# Editing a minibinder against an asymmetrical bis(5'-nucleosyl)-tetraphosphatase

The surface covered by this minibinder consisted mainly of a β-strand, the face of a neighbouring helix and a few residues from the surrounding sheet and loops. It belonged to the asymmetrical bis(5'-nucleosyl)-tetraphosphatase of Endomicrobiia.

Target sequence: MLKEFSCGAVVYKVESGQPVFLLVFSKRNGNWGFPKGHIESGETEKSAAKREIFEETGISEIEFVGNFRAEDTYIISGALKETKDKPVEKHSVYFLAKALIETEKYDVNEISEVAWFNKADAKNKLSFENQKKMLELANEAIIKTEGI

Starting binder, 65 residues: LLIQVGGTVFIIDVEDARVPPFAKRRYRRIRAYARENGIPLDLDDPDVRELRAYVAAEEAAEAAQ

In silico complex, binder last:
Amino acid sequence: MLKEFSCGAVVYKVESGQPVFLLVFSKRNGNWGFPKGHIESGETEKSAAKREIFEETGISEIEFVGNFRAEDTYIISGALKETKDKPVEKHSVYFLAKALIETEKYDVNEISEVAWFNKADAKNKLSFENQKKMLELANEAIIKTEGI
Amino acid sequence: LLIQVGGTVFIIDVEDARVPPFAKRRYRRIRAYARENGIPLDLDDPDVRELRAYVAAEEAAEAAQ
Repeated sequence: MLKEFSCGAVVYKVESGQPVFLLVFSKRNGNWGFPKGHIESGETEKSAAKREIFEETGISEIEFVGNFRAEDTYIISGALKETKDKPVEKHSVYFLAKALIETEKYDVNEISEVAWFNKADAKNKLSFENQKKMLELANEAIIKTEGI
Repeated sequence: LLIQVGGTVFIIDVEDARVPPFAKRRYRRIRAYARENGIPLDLDDPDVRELRAYVAAEEAAEAAQ
């Protein structure tokens, strides 16, 4: 079975003493999720995550925090030219990233909307239980890191 | 299931699997990560024990084919 590797992050900021989370709506999948994308040749996991965050959300000023790394493995239909319409073992890695400066830029081919949500709303927007668990893990790490 | 190995948490959703054909692949990934980082996998962790039970069930189903 072919393998695909993606990296991204739970992207957050603190507003009024509370974490808010950045989600992206995927036209391809029809659901909300964390920004992520395929690792390119010569990239580290963090450089790929930073690039994908910028490409999908326009945010370039981030700080990876909490030594947070979460990984999920699942089987999906491939998204690349070589894997399209074939079963693929997908490995997705997520870091925790604090947004330092906001900008707005969207990838109109895959992302139709980018928005900030508090924890409860983000949890409701996320379709999959593993993403909801990841959100809770990230929130715990944010509270510890930010002292809130 | 949440399985921590060093600085990484592996998030494993086994409850939606109608056919758990991925338990071996997920466990293999976790073992490889543990080995690469020199961190012994905690076999007494309840979530590790549960994942290994799914692996055993998957292997039994394959042997019966």

All structures and binding effects described here, however reasonable they seem, were computed rather than measured.

In the starting model, the binder's second strand paired with the target strand running from R69 to I75, through backbone hydrogen bonds made by binder V9 and I11. The side chains of binder L2, V9 and I11 lay against the target helix bearing N130, K133, M134 and L137. From the binder's second helix, F22 rested on target I75, while R25 and R29 formed salt bridges with target E89 and E71, respectively. Each mutant was built on the best design so far, called the current lead, and compared with it.

## Mutant 1: I11→F

The edit I11→F was predicted to be damaging. In the binder's second strand, I11 had packed against target N130, M134 and L137. Phenylalanine kept the backbone hydrogen bond to target E71 and reached A70 and K133, but gave up L137. Elsewhere, binder R26 lost its hydrogen bond to the backbone of target T73, suggesting that fitting the larger ring disturbed nearby contacts. The starting design remained the current lead.

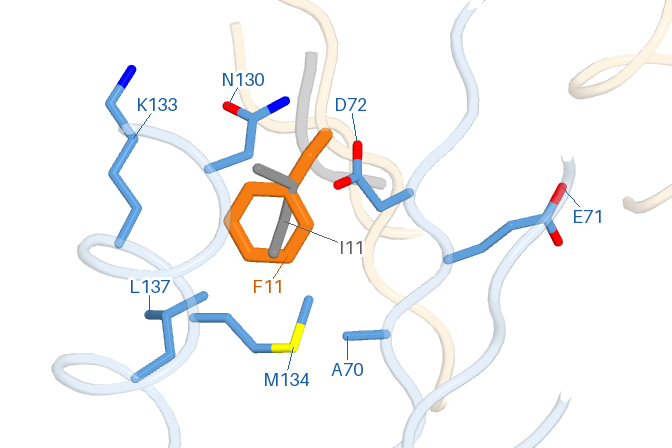
Binder edit I11→F, with the old side chain in gray, the new one in orange and target residues, including A70, N130, K133, M134 and L137, in blue. These views use one predicted model apiece and draw its polar contacts as dashes; some don't hold up in repeat predictions, and the text doesn't count them.

## Mutant 2: I11→F + R18→K + V19→K + R26→M

With I11→F + R18→K + V19→K + R26→M, the modelled interface improved, and all four edits were carried forward. This time F11 lay against target A70, D72, N130, K133 and M134, and its backbone bonded to T73 as well as E71, extending the strand pairing. Binder M26 packed against target T73 in place of the arginine's hydrogen bond. Positions 18 and 19 had no lasting target contact before or after.

Binder D16 also gained packing and a hydrogen bond at target I75, binder F22 reached T73, and binder R29 no longer sat close to the like-charged target R69. Since I11→F alone had been unfavourable, its effect appeared to depend on the accompanying edits.

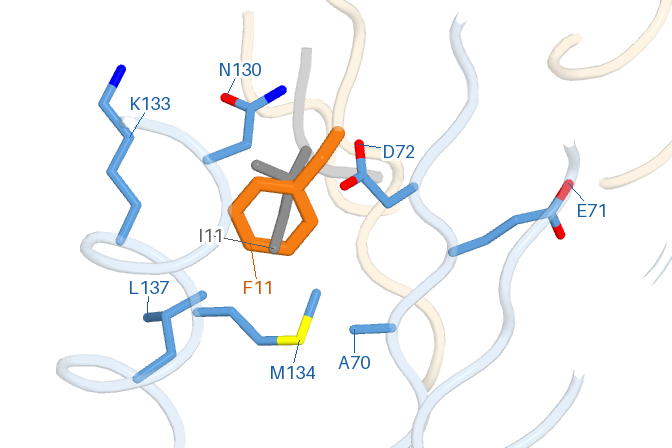
Binder edit I11→F among target A70, E71, D72, N130, K133, M134 and L137.

## Mutant 3: I12→M

I12→M was predicted to be advantageous and entered the current lead. Isoleucine at this strand position had only grazed target T73 and N130, and methionine brushed the same residues along with D72. A flexible, unbranched side chain may have settled more easily here, but such faint contacts did not explain the gain.

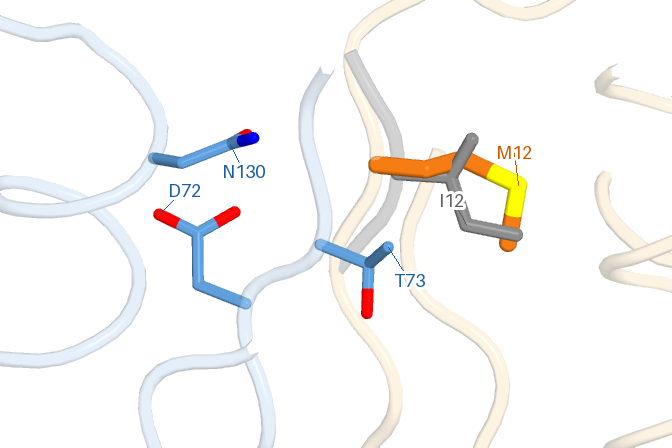
Binder edit I12→M beside target D72, T73 and N130.

## Mutant 4: R25→Y

The modelled interface deteriorated sharply with R25→Y, and the edit was discarded. From the binder's second helix, R25 had touched target M1 and formed a salt bridge with E89. Tyrosine lay against target K3, E89 and H91, but offered no positive charge to the glutamate. The new packing probably could not make up for the missing ion pair.

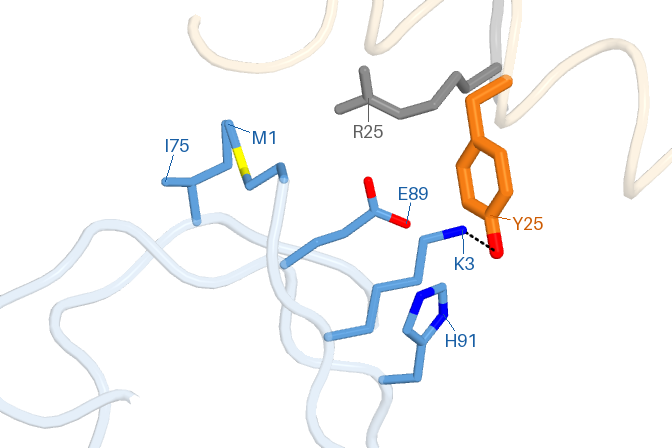
Binder edit R25→Y with target M1, K3, I75, E89 and H91.

## Mutant 5: L2→E + F11→I + M12→I + D13→E

The combination L2→E + F11→I + M12→I + D13→E was predicted to be severely damaging. Back at position 11, isoleucine lost the ring's contacts with target A70, D72 and K133, along with the backbone bond to T73. Binder I12 only skimmed target N130. Position 2 exchanged a faint contact with target L137 for packing on K133, and E13 packed against target N130 and bonded to its backbone, where aspartate had hardly made contact.

Shorter strand pairing and the reversal of the favourable I12→M edit were plausible causes, although their effects could not be separated from those of the glutamates. The current lead stood.

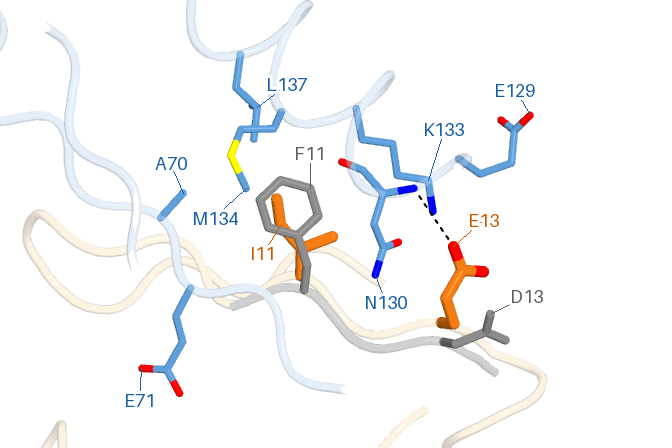
Binder edits F11→I and D13→E near target A70, E71, E129, N130, K133, M134 and L137.

## Mutant 6: D13→M + A17→L

D13→M + A17→L improved the modelled interface, and this mutant became the current lead. In the loop after the binder's second strand, D13 had lightly touched target T73 and N130, whereas M13 grazed only N130. Position 17, in the first helix, made no steady target contact with either side chain. Binder K19, however, now rested on target I75. The benefit may have been indirect, arising from the removal of a charge or a small adjustment of the helix.

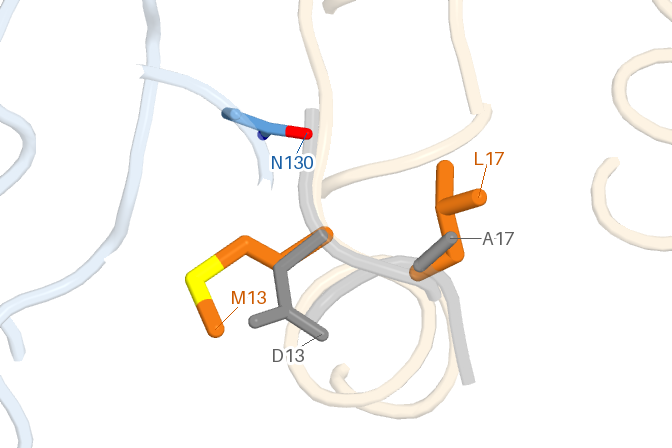
Binder edits D13→M and A17→L, shown with target N130.

## Mutant 7: F10→V + D16→A + M26→Y

F10→V + D16→A + M26→Y was predicted to be highly damaging and was not kept. The mutant could not be placed reliably on the target, so only the old contacts offered clues. Binder F10 had covered target E71, D16 had lain against Y74 and I75 while bonding to the I75 backbone, and M26 had rested on T73. Valine has less reach, alanine has no side-chain group for hydrogen bonding, and tyrosine is bulkier and stiffer than methionine. Any of these differences could have contributed.

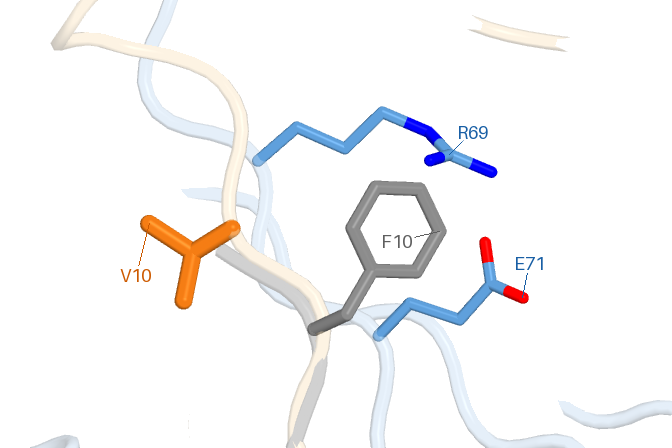
Binder edit F10→V, laid onto the earlier design's pose beside target R69 and E71.

## Mutant 8: T8→Y + F11→L + R25→I + R29→Y

After T8→Y + F11→L + R25→I + R29→Y, the modelled interface deteriorated greatly, leaving the current lead in place. No dependable binding arrangement emerged. Binder T8 had packed against target R69, and F11 had spanned the target's strand and helix. Replacing both arginines also removed the charges that had paired with target E89 and E71. That loss was a likely contributor, given mutant 4, but it was not isolated here.

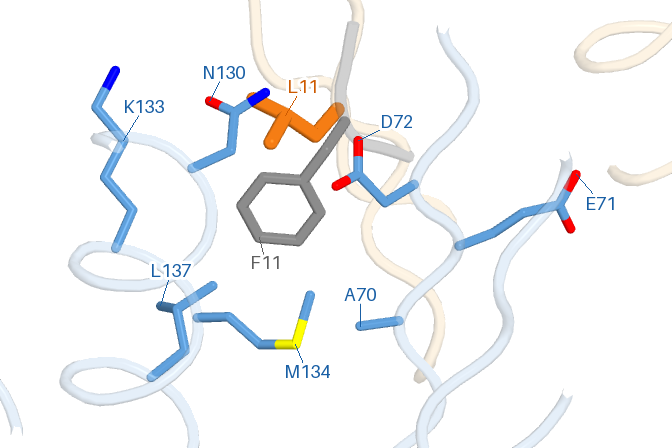
Binder edit F11→L, superimposed on the earlier design's pose among target residues including A70, D72, N130, K133 and M134.

## Mutant 9: T8→E + M26→S

The pair T8→E + M26→S was predicted to be strongly damaging, and neither edit was retained. Binder T8 had contacted target R69, and M26 had contacted T73, but the mutant's position on the target was uncertain. Glutamate might seem a natural partner for arginine, yet it favours β-strands less than threonine does, while serine offers little of methionine's nonpolar surface. A less stable strand, poorer packing or both may have been responsible.

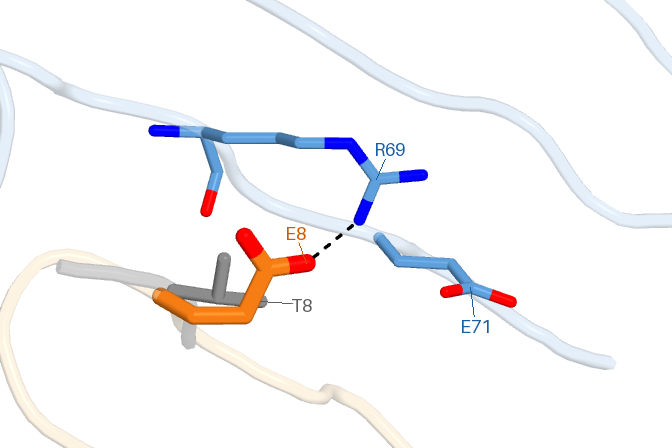
Binder edit T8→E near target R69 and E71.

## Mutant 10: F11→Y + D16→E + R29→F

With F11→Y + D16→E + R29→F, the modelled interface deteriorated severely, and the current lead was unchanged. The complex was too uncertain to assign new contacts. The edits added a hydroxyl to the ring that had sat against target A70 and M134, lengthened the side chain that had bonded to the I75 backbone, and removed the charge paired with E71. Each was a possible liability.

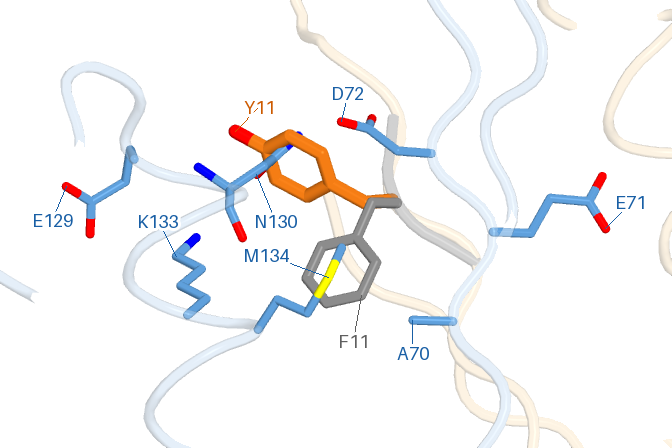
Binder edit F11→Y, placed on the earlier design's pose with target residues including A70, D72, E129, N130 and M134.

## Mutant 11: F11→Y + K19→R + F22→Y

F11→Y + K19→R + F22→Y was predicted to be very damaging and was set aside. Although each substitution was chemically conservative, the binder had no trustworthy placement. Binder K19 had touched target I75, F22 had covered T73 and I75, and F11 had nestled between the target's strand and helix. Burying a hydroxyl on either ring might have been costly, but this mutant could not distinguish among the edits.

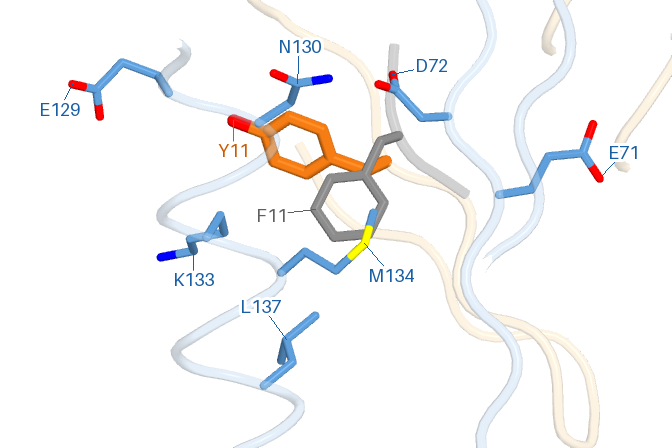
Binder edit F11→Y with target E71, D72, E129, N130, K133, M134 and L137.

## Mutant 12: F11→Y

On its own, F11→Y caused the modelled interface to deteriorate drastically, so the current lead kept phenylalanine. F11 had been surrounded by target A70, D72, N130, K133 and M134, whereas the tyrosine mutant yielded no reliable complex. The site probably lacked either room or a hydrogen-bonding partner for the hydroxyl. This edit could have sufficed to account for mutants 10 and 11, leaving the effects of their other edits unresolved.

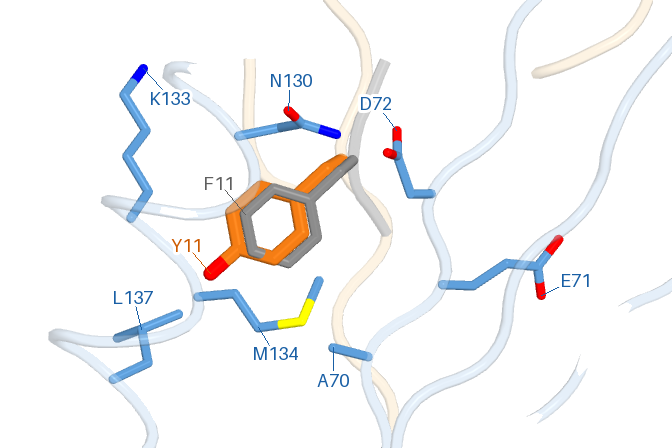
Binder edit F11→Y amid target A70, E71, D72, N130, K133, M134 and L137.

## Mutant 13: P21→G

P21→G was predicted to be advantageous and was carried forward. Neither residue made lasting contact with the target from this loop position, just before the binder's second helix. Nearby, binder R25 added packing to its salt bridge with target E89. Exchanging rigid proline for flexible glycine may have allowed the helix to sit more closely against the target.

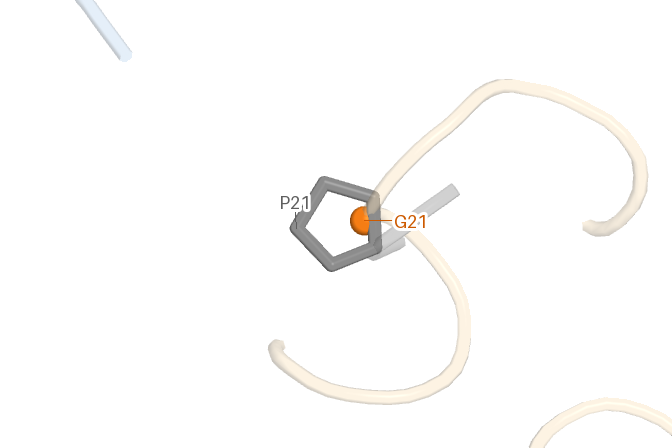
Binder edit P21→G, with no target residue near enough to be drawn.

## Mutant 14: Q4→E + F11→I

Q4→E + F11→I was predicted to be tolerated, with little overall change, and did not displace the current lead. Position 4, in the binder's first strand, had no steady target contact in either form. Isoleucine at position 11 gave up target A70, D72 and K133 but gained L137, while binder G7 lost a backbone bond to target R69.

In contrast to mutant 5, I11 kept the backbone bonds to both target E71 and T73. Together with mutants 1 and 2, this suggested that extended strand pairing mattered more than the choice between isoleucine and phenylalanine.

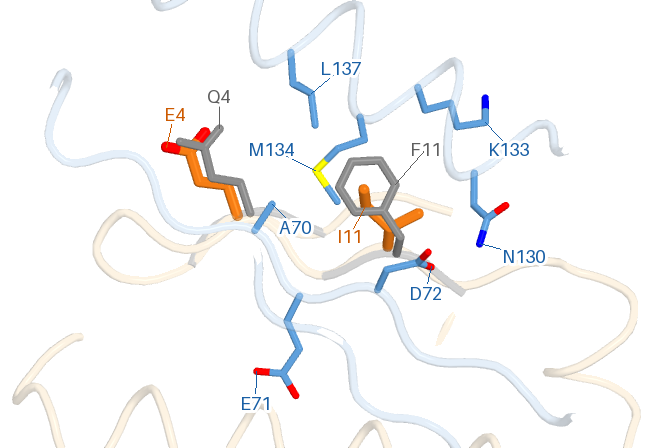
Binder edits F11→I and Q4→E, with target residues including A70, E71, N130, M134 and L137.

## Mutant 15: M13→R + V14→Y + A32→D

The modelled interface improved with M13→R + V14→Y + A32→D, and all three edits joined the current lead. Binder M13 had by now been packing against target N130, whereas arginine lay against Y74, an aromatic partner suited to its long, cationic side chain. The backbone of binder M12 gained a hydrogen bond to target N130, and binder L2 reached K133. Helical positions 14 and 32 had no persistent target contact before or after, though indirect contributions from them could not be excluded.

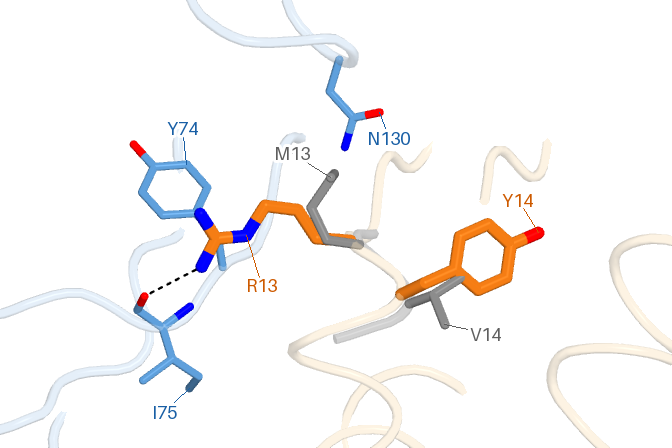
Binder edits M13→R and V14→Y with target Y74, I75 and N130.

## Mutant 16: F10→Y + D16→N + R29→G

F10→Y + D16→N + R29→G was predicted to be damaging and was not adopted. Binder Y10 still covered target E71, and N16 preserved the aspartate's contacts with Y74 and I75. Glycine at position 29 ended an unfavourable approach to target R69, but also lost the salt bridge with E71 and may have loosened the binder's helix. The contacts of binder M12 with target N130 and binder F22 with target Y74 disappeared too. R29→G was the likeliest cause, although it was never tested alone.

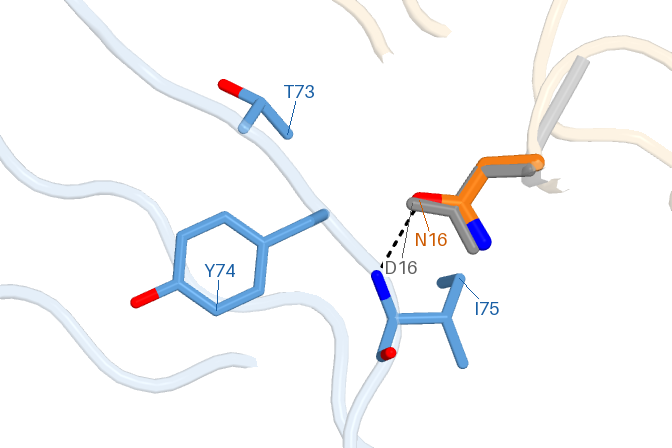
Binder edit D16→N beside target T73, Y74 and I75.

## The final design

Mutant 15 was the best design overall, with a confidently modelled interface predicted to be far better than that of the starting binder. Relative to the start, it carried I11→F + I12→M + D13→R + V14→Y + A17→L + R18→K + V19→K + P21→G + R26→M + A32→D.

Final sequence: LLIQVGGTVFFMRYEDLKKPGFAKRMYRRIRDYARENGIPLDLDDPDVRELRAYVAAEEAAEAAQ

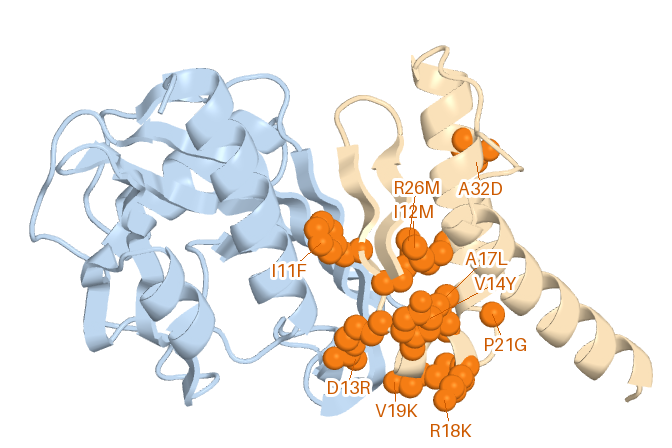
The whole final complex, with the target in pale blue, the binder in pale orange and the side chains that differ from the start as orange spheres.

## What this target wants from a binder

The predictions favoured a binder strand paired with the target backbone at R69, E71 and T73, here through binder G7, V9 and F11. Nonpolar side chains at binder positions 2, 9 and 11 covered the adjacent target helix. Position 11 suited phenylalanine, or isoleucine when the extended pairing was preserved.

Around target T73, Y74 and I75, the preferred design placed a short hydrogen-bonding side chain at binder position 16, nonpolar packing at 22 and 26, and long basic side chains at 13 and 19, although none of these was tested singly. Arginines at binder positions 25 and 29 complemented target E89 and E71. Methionine at 12 and glycine at 21 each helped in the models despite little or no direct contact when introduced.

The clearest choices to avoid were tyrosine at binder position 11 and tyrosine in place of the salt-bridging R25. With less certainty about the individual causes, the predictions also disfavoured combinations that replaced binder T8, F10 or M26, or removed the positive charge at position 29.